Engineer: What surface does this antibody Fv cover on its target, a cyanobacterial HicB family antitoxin?

The target sequence is: MAQSKEVQGQSLEYYLSLKYPMSLYPEEDGGYTVIIPDLPGCLAQGDTLEEALENINEARELWIETVYRGNKKTIPSPSKRNSKVSSDS

The starting heavy and light chains are: VH: QVELVQSGAEVKKPGESLKISCKGSGYSFTFRILGWVRQAPGKGLEWMGEIFAFFDYTEYSPSFQGQVTISADKSISTAYLQWSSLKASDTAMYYCAREARQFQAFKYWGQGTLVTVSS VL: DIALTQPASVSGSPGQSITISCTGTSSDILDRLSRSWYQQHPGKAPKLMIYEVNKRASGVSNRFSGSKSGNTASLTISGLQAEDEADYYCSSRRLPIIQSVFGGGTKLTVL

Here is the predicted structure of the unmutated complex.
């Protein structure tokens, strides 16, 4: 059964509002790497945690705008972890 | 001290395969982007592509997509550039280069690997 | 796609200032991309000189400076010296899009 997805019909503002899980990694020689696994190639680094978080937010915005304007790929939804223990909230 | 040491020069014939290497030391190999840059004799620099080893994530220049394979072995801090079938036009110097964290640019460069492809 | 255009050559006399331009294709995204400059002497690997438009890499003389206006970045070398004779490449990088591009290079001759 084929299903239409609504992802292509949403505004840029909608995609920019999505909340993506982030992975943060303290580096062995100081500083931080942050990645957004759902957005391939979306990574940023900083000497401080604050810098790295600012940089990954800018990276996320640029990533989403570029793919949206390119209009050739869907923007991935934030990860949905279908675990055995569902959220009851 | 950050170092990028590349494998030695190669002399090959058209149609042969080749895999050259770049071993990184003095830094966390996994968390740094490592790129490959080509320079044909008497010509300029061409970015070929790069790898972020943590996710095994590669990006290629459109000019090199499908022409080469970029890979890494994290356990020995080594990146590779590979051809399945060399052409005479692949004759060039090949550099590996690493991004600096705060620079977002290629701060550290290997010594280069000269590849010569001729009949 | 981003292409970076540089003059093929520039020249200057010792003590003068010279400027090398690097012009990208017209695009809204070019205003948000950083620019880097690399120096390459014959037979040597490239050396990073300027990153993020105007920041000098560690150990680079303050005679080197970078700037950008619109889609054109500039490298200025003041107090030109014989050892500045080299090829110079500009580069652009998308954050977080990891595609890089180099300009065609500019040969600087010190007369």
């Amino acid at each position: 059964m084929a299903q239409s997805k609504e992802v292509q019909g949403q505004s840029l503002e909608y995609y920019l509002s999505l909340k993506y899980p982030m992975s943060l990694y303290p580096e062995e020689d100081g500083g931080y790497t942050v990645i957004i696994p759902d957005l391939p190639g979306c990574l940023a680094q900083g000497d401080t945690l604050e810098e790295a978080l600012e940089n990954i937010n800018e990276a996320r915005e640029l990533w989403i705008e570029t793919v949206y304007r390119g209009n050739k790929k869907t923007i991935p939804s934030p990860s949905k972890r279908n675990s055995k223990v569902s959220s009851d909230s | 001290q950050v170092e990028l040491v590349q494998s030695g020069a190669e002399v090959k014939k058209p149609g042969e395969s080749l895999k050259i290497s770049c071993k990184g030391s003095g830094y966390s190999f996994t968390f740094r982007i490592l790129g490959w840059v080509r320079q044909a004799p008497g010509k300029g620099l061409e970015w070929m592509g790069e790898i972020f080893a943590f996710f095994d994530y590669t990006e290629y220049s459109p000019s090199f997509q499908g022409q080469v394979t970029i890979s890494a072995d994290k356990s020995i801090s080594t990146a590779y550039l590979q051809w399945s079938s060399l052409k005479a036009s692949d004759t060039a110097m090949y550099y590996c280069a690493r991004e600096a964290r705060q620079f977002q640019a290629f701060k550290y460069w290997g010594q280069g690997t000269l590849v010569t492809v001729s009949s | 796609d981003i292409a970076l255009t540089q003059p093929a050559s520039v020249s200057g006399s010792p003590g003068q200032s010279i400027t090398i331009s690097c012009t990208g294709t017209s695009s809204d995204i070019l205003d948000r991309l950083s620019r880097s400059w690399y120096q390459q002497h014959p037979g040597k690997a490239p050396k990073l000189m300027i990153y993020e438009v105007n920041k000098r890499a560690s150990g680079v003389s303050n005679r080197f400076s970078g700037s950008k206006s619109g889609n054109t970045a500039s490298l200025t070398i003041s107090g030109l010296q014989a050892e500045d004779e080299a090829d110079y490449y500009c580069s652009s990088r998308r954050l977080p899009i990891i595609q890089s591009v180099f300009g065609g290079g500019t040969k600087l001759t010190v007369l």

Analyst: The heavy chain covers strands bearing Tyr25, Ile35 and Leu43, with acidic Glu27 and Asp47 nearby. The light chain meets a helix bearing Leu62 and Glu65. All structures and binding effects here are predictions, with nothing measured. Binder residues are marked heavy or light, and numbering runs sequentially along each chain.

Engineer: Could heavy I33W give the binder a tighter hold on the target?

Analyst: Yes, a tighter hold is predicted, and this becomes the working design. In CDR-H1, isoleucine rests against target Leu43, which tryptophan only grazes. The benefit may be indirect, with the larger ring reshaping nearby packing: heavy Phe55 gains target Tyr25 and Thr33, although it leaves Pro37.

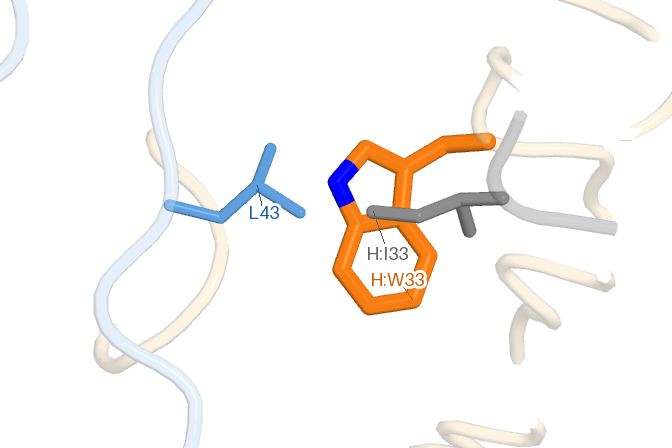
Heavy I33W beside target Leu43, with the old side chain gray, the new one orange and target residues blue. Only one of the repeated predictions is pictured each time, with dashes for its possible hydrogen bonds; the discussion ignores those that don't recur across predictions.

Engineer: Does light P96G make this binder stickier?

Analyst: Yes, it is predicted to be stickier, and the substitution is kept. The CDR-L3 proline lies against target Gly41 and Cys42. Glycine skims those along with Ala59 and Trp63, while light Leu95 settles onto target Ala59. Removing the rigid ring may let the loop fit the helix better.

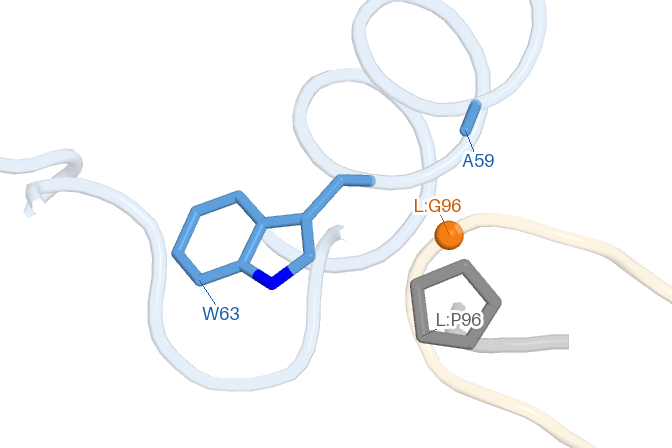
Light P96G near target Ala59 and Trp63, with the old binder laid onto the new pose.

Engineer: With heavy Y57N, would you call the result a stronger or weaker binder?

Analyst: Far weaker in the prediction, so tyrosine stays. Its ring in CDR-H2 covers target Gly41 and Leu43, whereas asparagine hardly reaches Gly41. A small polar amide is probably a poor replacement for a flat ring lying over exposed backbone and a hydrophobic side chain.

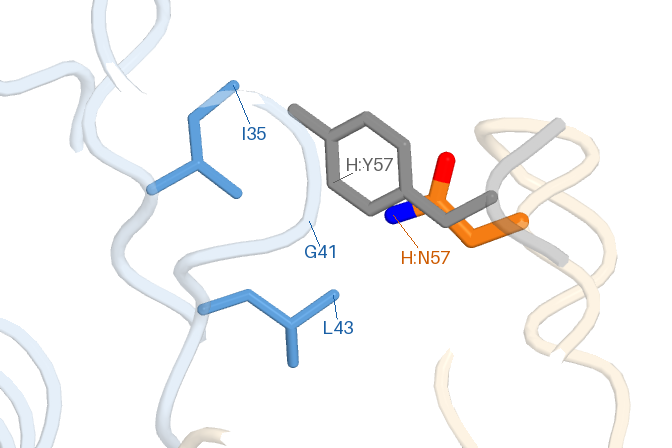
Heavy Y57N with target Ile35, Gly41 and Leu43.

Engineer: Estimate whether heavy Q102T improves, impairs or maintains binding.

Analyst: It is expected to maintain binding and is not adopted here. This CDR-H3 position trades a faint touch on target Asp47 for packing against Gly46. Light Asp28 also gains a salt bridge to target Arg69, without a clear net benefit.

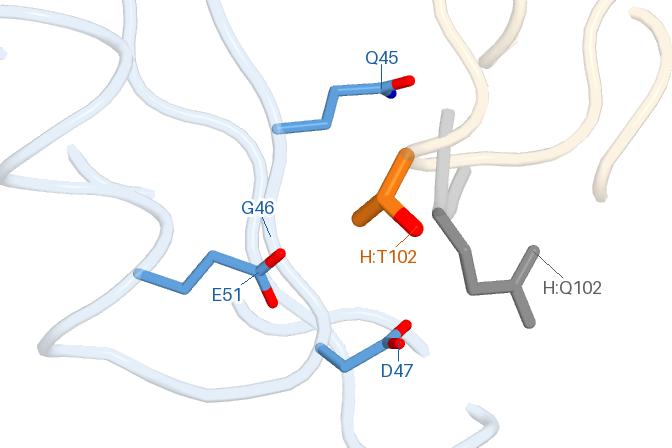
Heavy Q102T with target Gln45, Gly46, Asp47 and Glu51.

Engineer: Could heavy Y57V tighten the hold?

Analyst: No, the modelled hold is looser, and the working design stands. Valine also loses target Leu43 and only brushes Gly41. Its penalty is milder than asparagine's, suggesting that hydrophobic character helps but cannot replace the ring's reach.

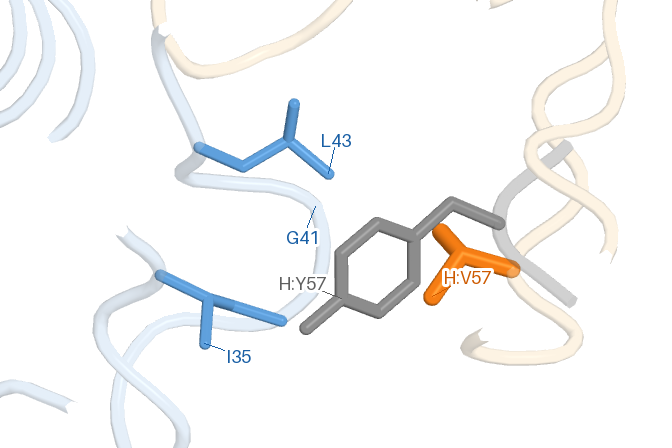
Heavy Y57V with target Ile35, Gly41 and Leu43.

Engineer: Does heavy R32N make the binder stickier?

Analyst: No, it is computed to be much less sticky, so arginine remains. This CDR-H1 residue forms a salt bridge with target Glu27, while the shorter, neutral asparagine finds no lasting partner. New polar contacts elsewhere apparently cannot make up for a positive charge at this acidic patch.

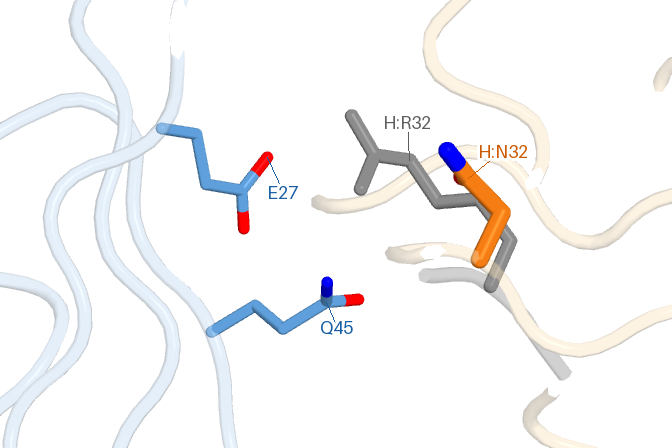
Heavy R32N with target Glu27 and Gln45.

Engineer: Would light R94Y give a stronger or weaker binder?

Analyst: Weaker, by prediction, and the variant is dropped. The CDR-L3 arginine leans on target Leu62, but tyrosine makes only glancing contact with Leu62 and Thr66. The stiff ring may fit less well. Lost packing is an incomplete explanation, since the same contact disappears with heavy Q102T at no clear cost.

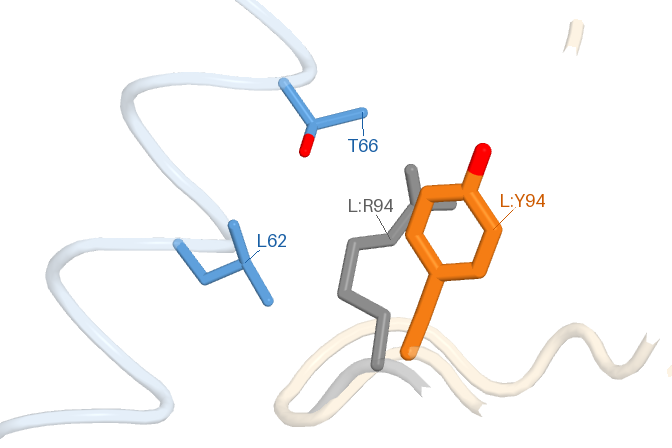
Light R94Y with target Leu62 and Thr66.

Engineer: Is light D28G likely to improve, impair or maintain binding?

Analyst: It likely maintains predicted binding, and aspartate stays. Neither residue at this CDR-L1 position holds a steady target contact in this comparison. Heavy Arg101 loses its hydrogen bond to the backbone of target Gly30, with little apparent effect.

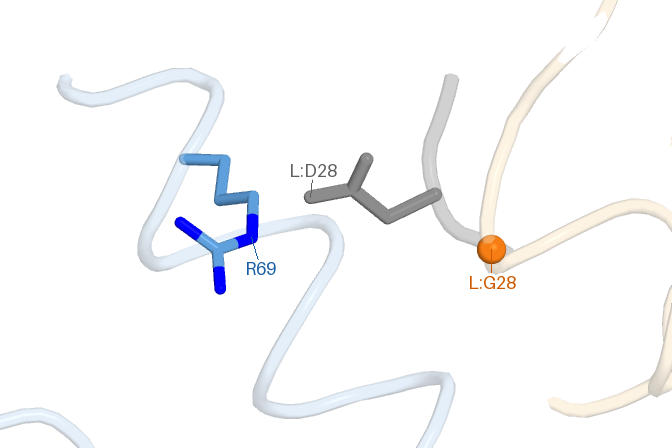
Light D28G with target Arg69.

Engineer: Could heavy W33G give a tighter hold?

Analyst: No, a far looser hold is predicted, so tryptophan is retained. Its slight contacts with target Gly41 and Leu43 vanish. Heavy Phe31 also loses its backbone hydrogen bond to target Gln45, and heavy Phe52 and Phe55 lose packing on target Gln45 and Leu43, respectively. Together with I33W, this suggests that bulk here supports the neighbouring residues.

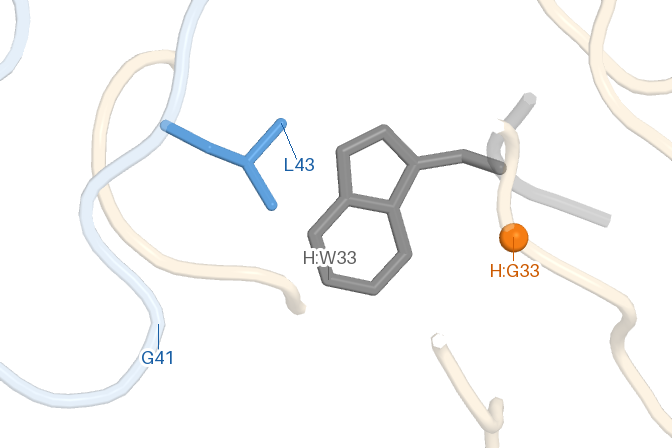
Heavy W33G with target Gly41 and Leu43.

Engineer: Does light R32I make it stickier to the target?

Analyst: No, it is modelled as much less sticky and is set aside. Arginine in CDR-L1 pairs with target Glu61 and Glu65 while resting on Leu62. Isoleucine keeps only the Leu62 contact, and light Arg94 and Leu95 lose packing against the helix. Either the missing charge or the disturbed neighbours could contribute.

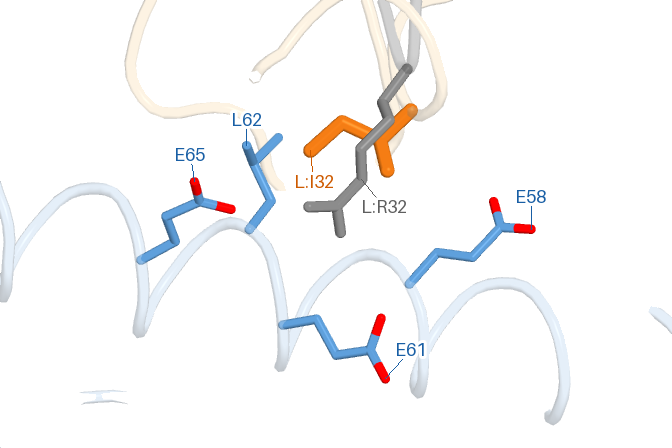
Light R32I with target Glu58, Glu61, Leu62 and Glu65.

Engineer: If light G96M were made, would the binder be stronger or weaker?

Analyst: Much weaker, as computed, so glycine stays. Methionine presses against target Leu62 and Trp63 where glycine only skims the surface, but heavy Phe52, heavy Arg101 and light Arg94 all give up contacts. With glycine also preferred to proline, the likely reading is that bulk here hinders the wider fit.

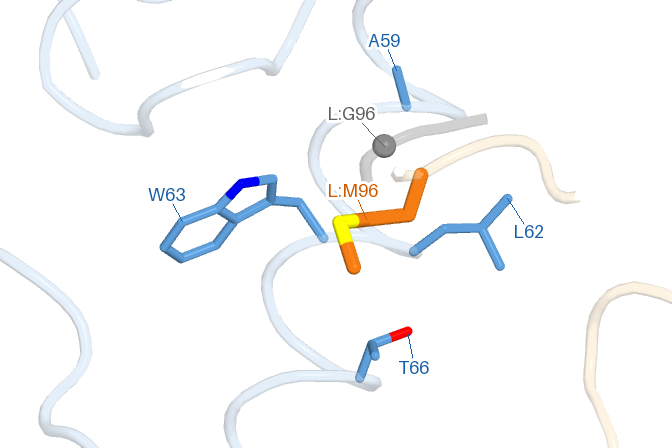
Light G96M with target Ala59, Leu62, Trp63 and Thr66.

Engineer: Estimate whether heavy F55I/E99G/Q102T/K107E improves, impairs or maintains binding.

Analyst: It is expected to improve binding, and all four substitutions enter the working design. In CDR-H2, heavy Phe55 covers target Tyr25, Thr33, Ile35 and Leu43, while isoleucine just grazes the last two. Neighbours seem to take up the room: heavy Trp33, Phe52 and Phe54 gain packing on target Leu43, Thr33 and Tyr25, respectively, though heavy Tyr57 leaves Leu43.

In CDR-H3, heavy Thr102 sits more fully against target Asp47 than glutamine does. Heavy positions 99 and 107 have no stable target contact before or after, but could alter loop shape or charge. No single substitution can take the credit, and Q102T alone makes little difference in the earlier design.

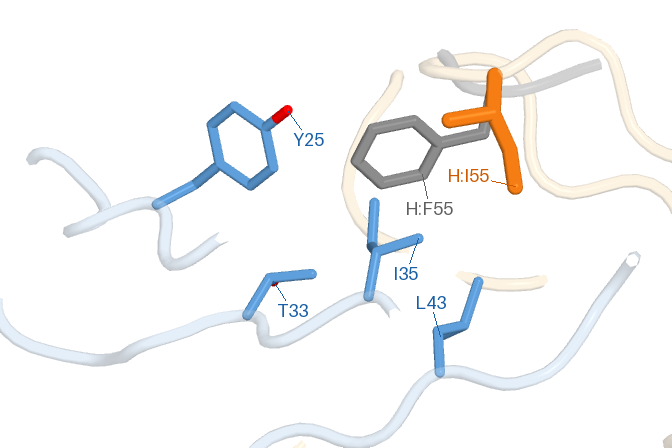
Heavy F55I with target Tyr25, Thr33, Ile35 and Leu43.

Engineer: Could light R32N give the binder a tighter hold?

Analyst: No, the predicted hold stays similar, and arginine is kept. Asparagine loses the salt bridges to target Glu61 and Glu65, and light Asp28 loses one to target Arg69. Those bridges therefore look dispensable in this design. The earlier R32I penalty may reflect isoleucine itself or the different working design; the contacts do not settle which.

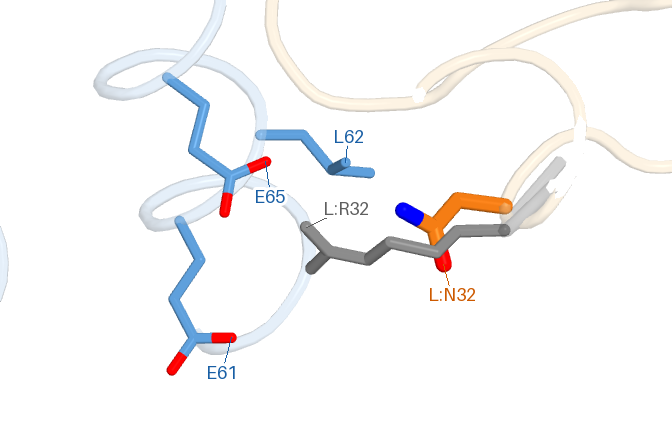
Light R32N with target Glu61, Leu62 and Glu65.

Engineer: Does heavy T30E together with light N54S/R94A/L95R make the binder stickier?

Analyst: No, it is predicted to be about equally sticky, so none is carried forward. Light Leu95 lies against target Glu58 and Ala59. Arginine there keeps Ala59, reaches Ala44 and Asn55, and forms a salt bridge with Glu58. Light R94A removes a faint contact with target Thr66, while heavy position 30 in CDR-H1 and light position 54 in CDR-L2 remain without steady partners. Gains and losses may cancel, or each may be small.

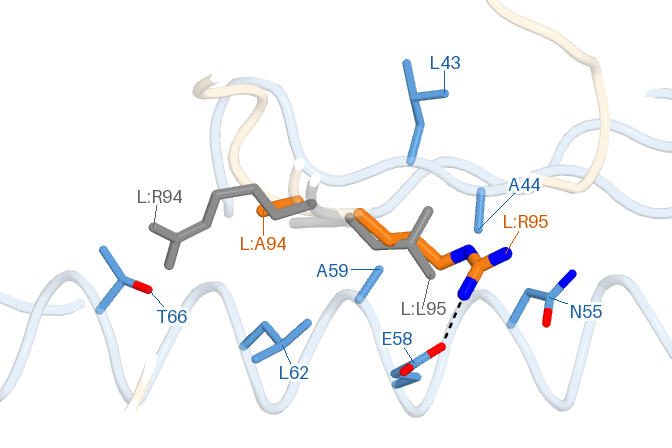
Light L95R and R94A with target residues including Ala44, Asn55, Glu58, Ala59 and Thr66.

Engineer: Would you call the light I29L variant stronger or weaker?

Analyst: Neither; computed binding is comparable, and isoleucine stays. It sits in CDR-L1, just touching target Leu62, Glu65, Thr66 and Arg69, while leucine brushes only Leu62 and Glu65. Such a loose contact plausibly accepts either hydrophobic shape.

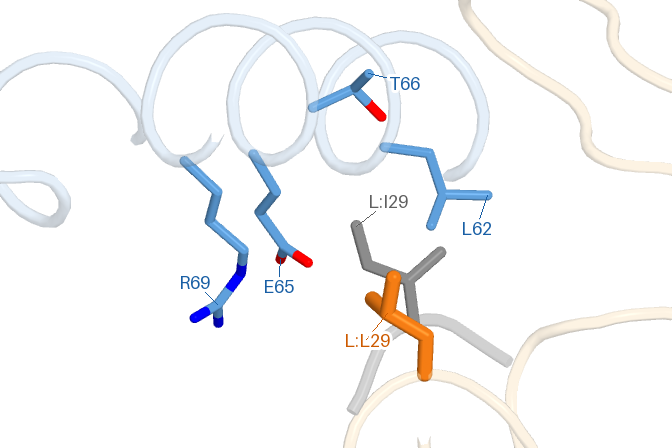
Light I29L with target Leu62, Glu65, Thr66 and Arg69.

Engineer: Which design comes out best overall?

Analyst: The one carrying heavy I33W/F55I/E99G/Q102T/K107E and light P96G. It is predicted to bind far better than the start, and its interface is modelled with confidence.

Its sequences are: VH: QVELVQSGAEVKKPGESLKISCKGSGYSFTFRWLGWVRQAPGKGLEWMGEIFAFIDYTEYSPSFQGQVTISADKSISTAYLQWSSLKASDTAMYYCARGARTFQAFEYWGQGTLVTVSS VL: DIALTQPASVSGSPGQSITISCTGTSSDILDRLSRSWYQQHPGKAPKLMIYEVNKRASGVSNRFSGSKSGNTASLTISGLQAEDEADYYCSSRRLGIIQSVFGGGTKLTVL

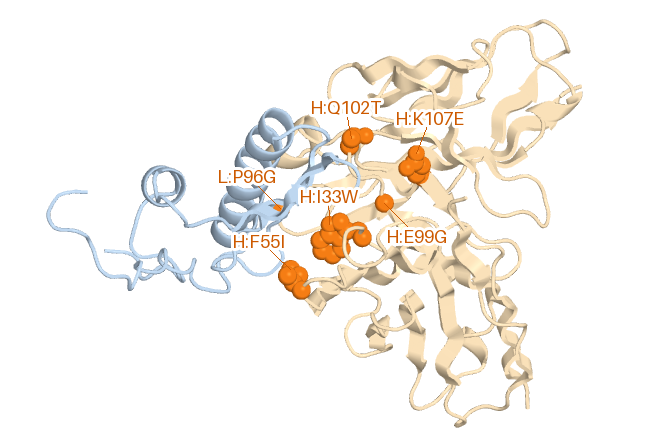
The whole final complex, with the target pale blue, the binder pale orange and side chains that differ from the start as orange spheres.

Engineer: What does this target want from a binder?

Analyst: The predictions favor aromatic cover over the target's strands and adjoining loop: heavy Phe31, Phe52 and Phe54 across target Tyr25, Thr33, Ile35 and Leu43, bulky heavy Trp33 at target Leu43, and heavy Tyr57 over target Pro40 and Gly41. They also favor long, positive side chains at the acidic patch, where heavy Arg32 and Arg101 pair with target Glu27 and Asp29, and heavy Arg101 also reaches target Asp47.

Along the helix, they favor glycine at light position 96, flanked by hydrophobic light Leu95 and Ile97, which meet target Ala59 and Trp63, respectively. Light Arg32 suits the helix's glutamates, though asparagine is tolerated in the best design. They argue against shrinking heavy Trp33 or Tyr57, removing the charge of heavy Arg32, adding bulk at light position 96, or placing isoleucine at light 32 or tyrosine at light 94.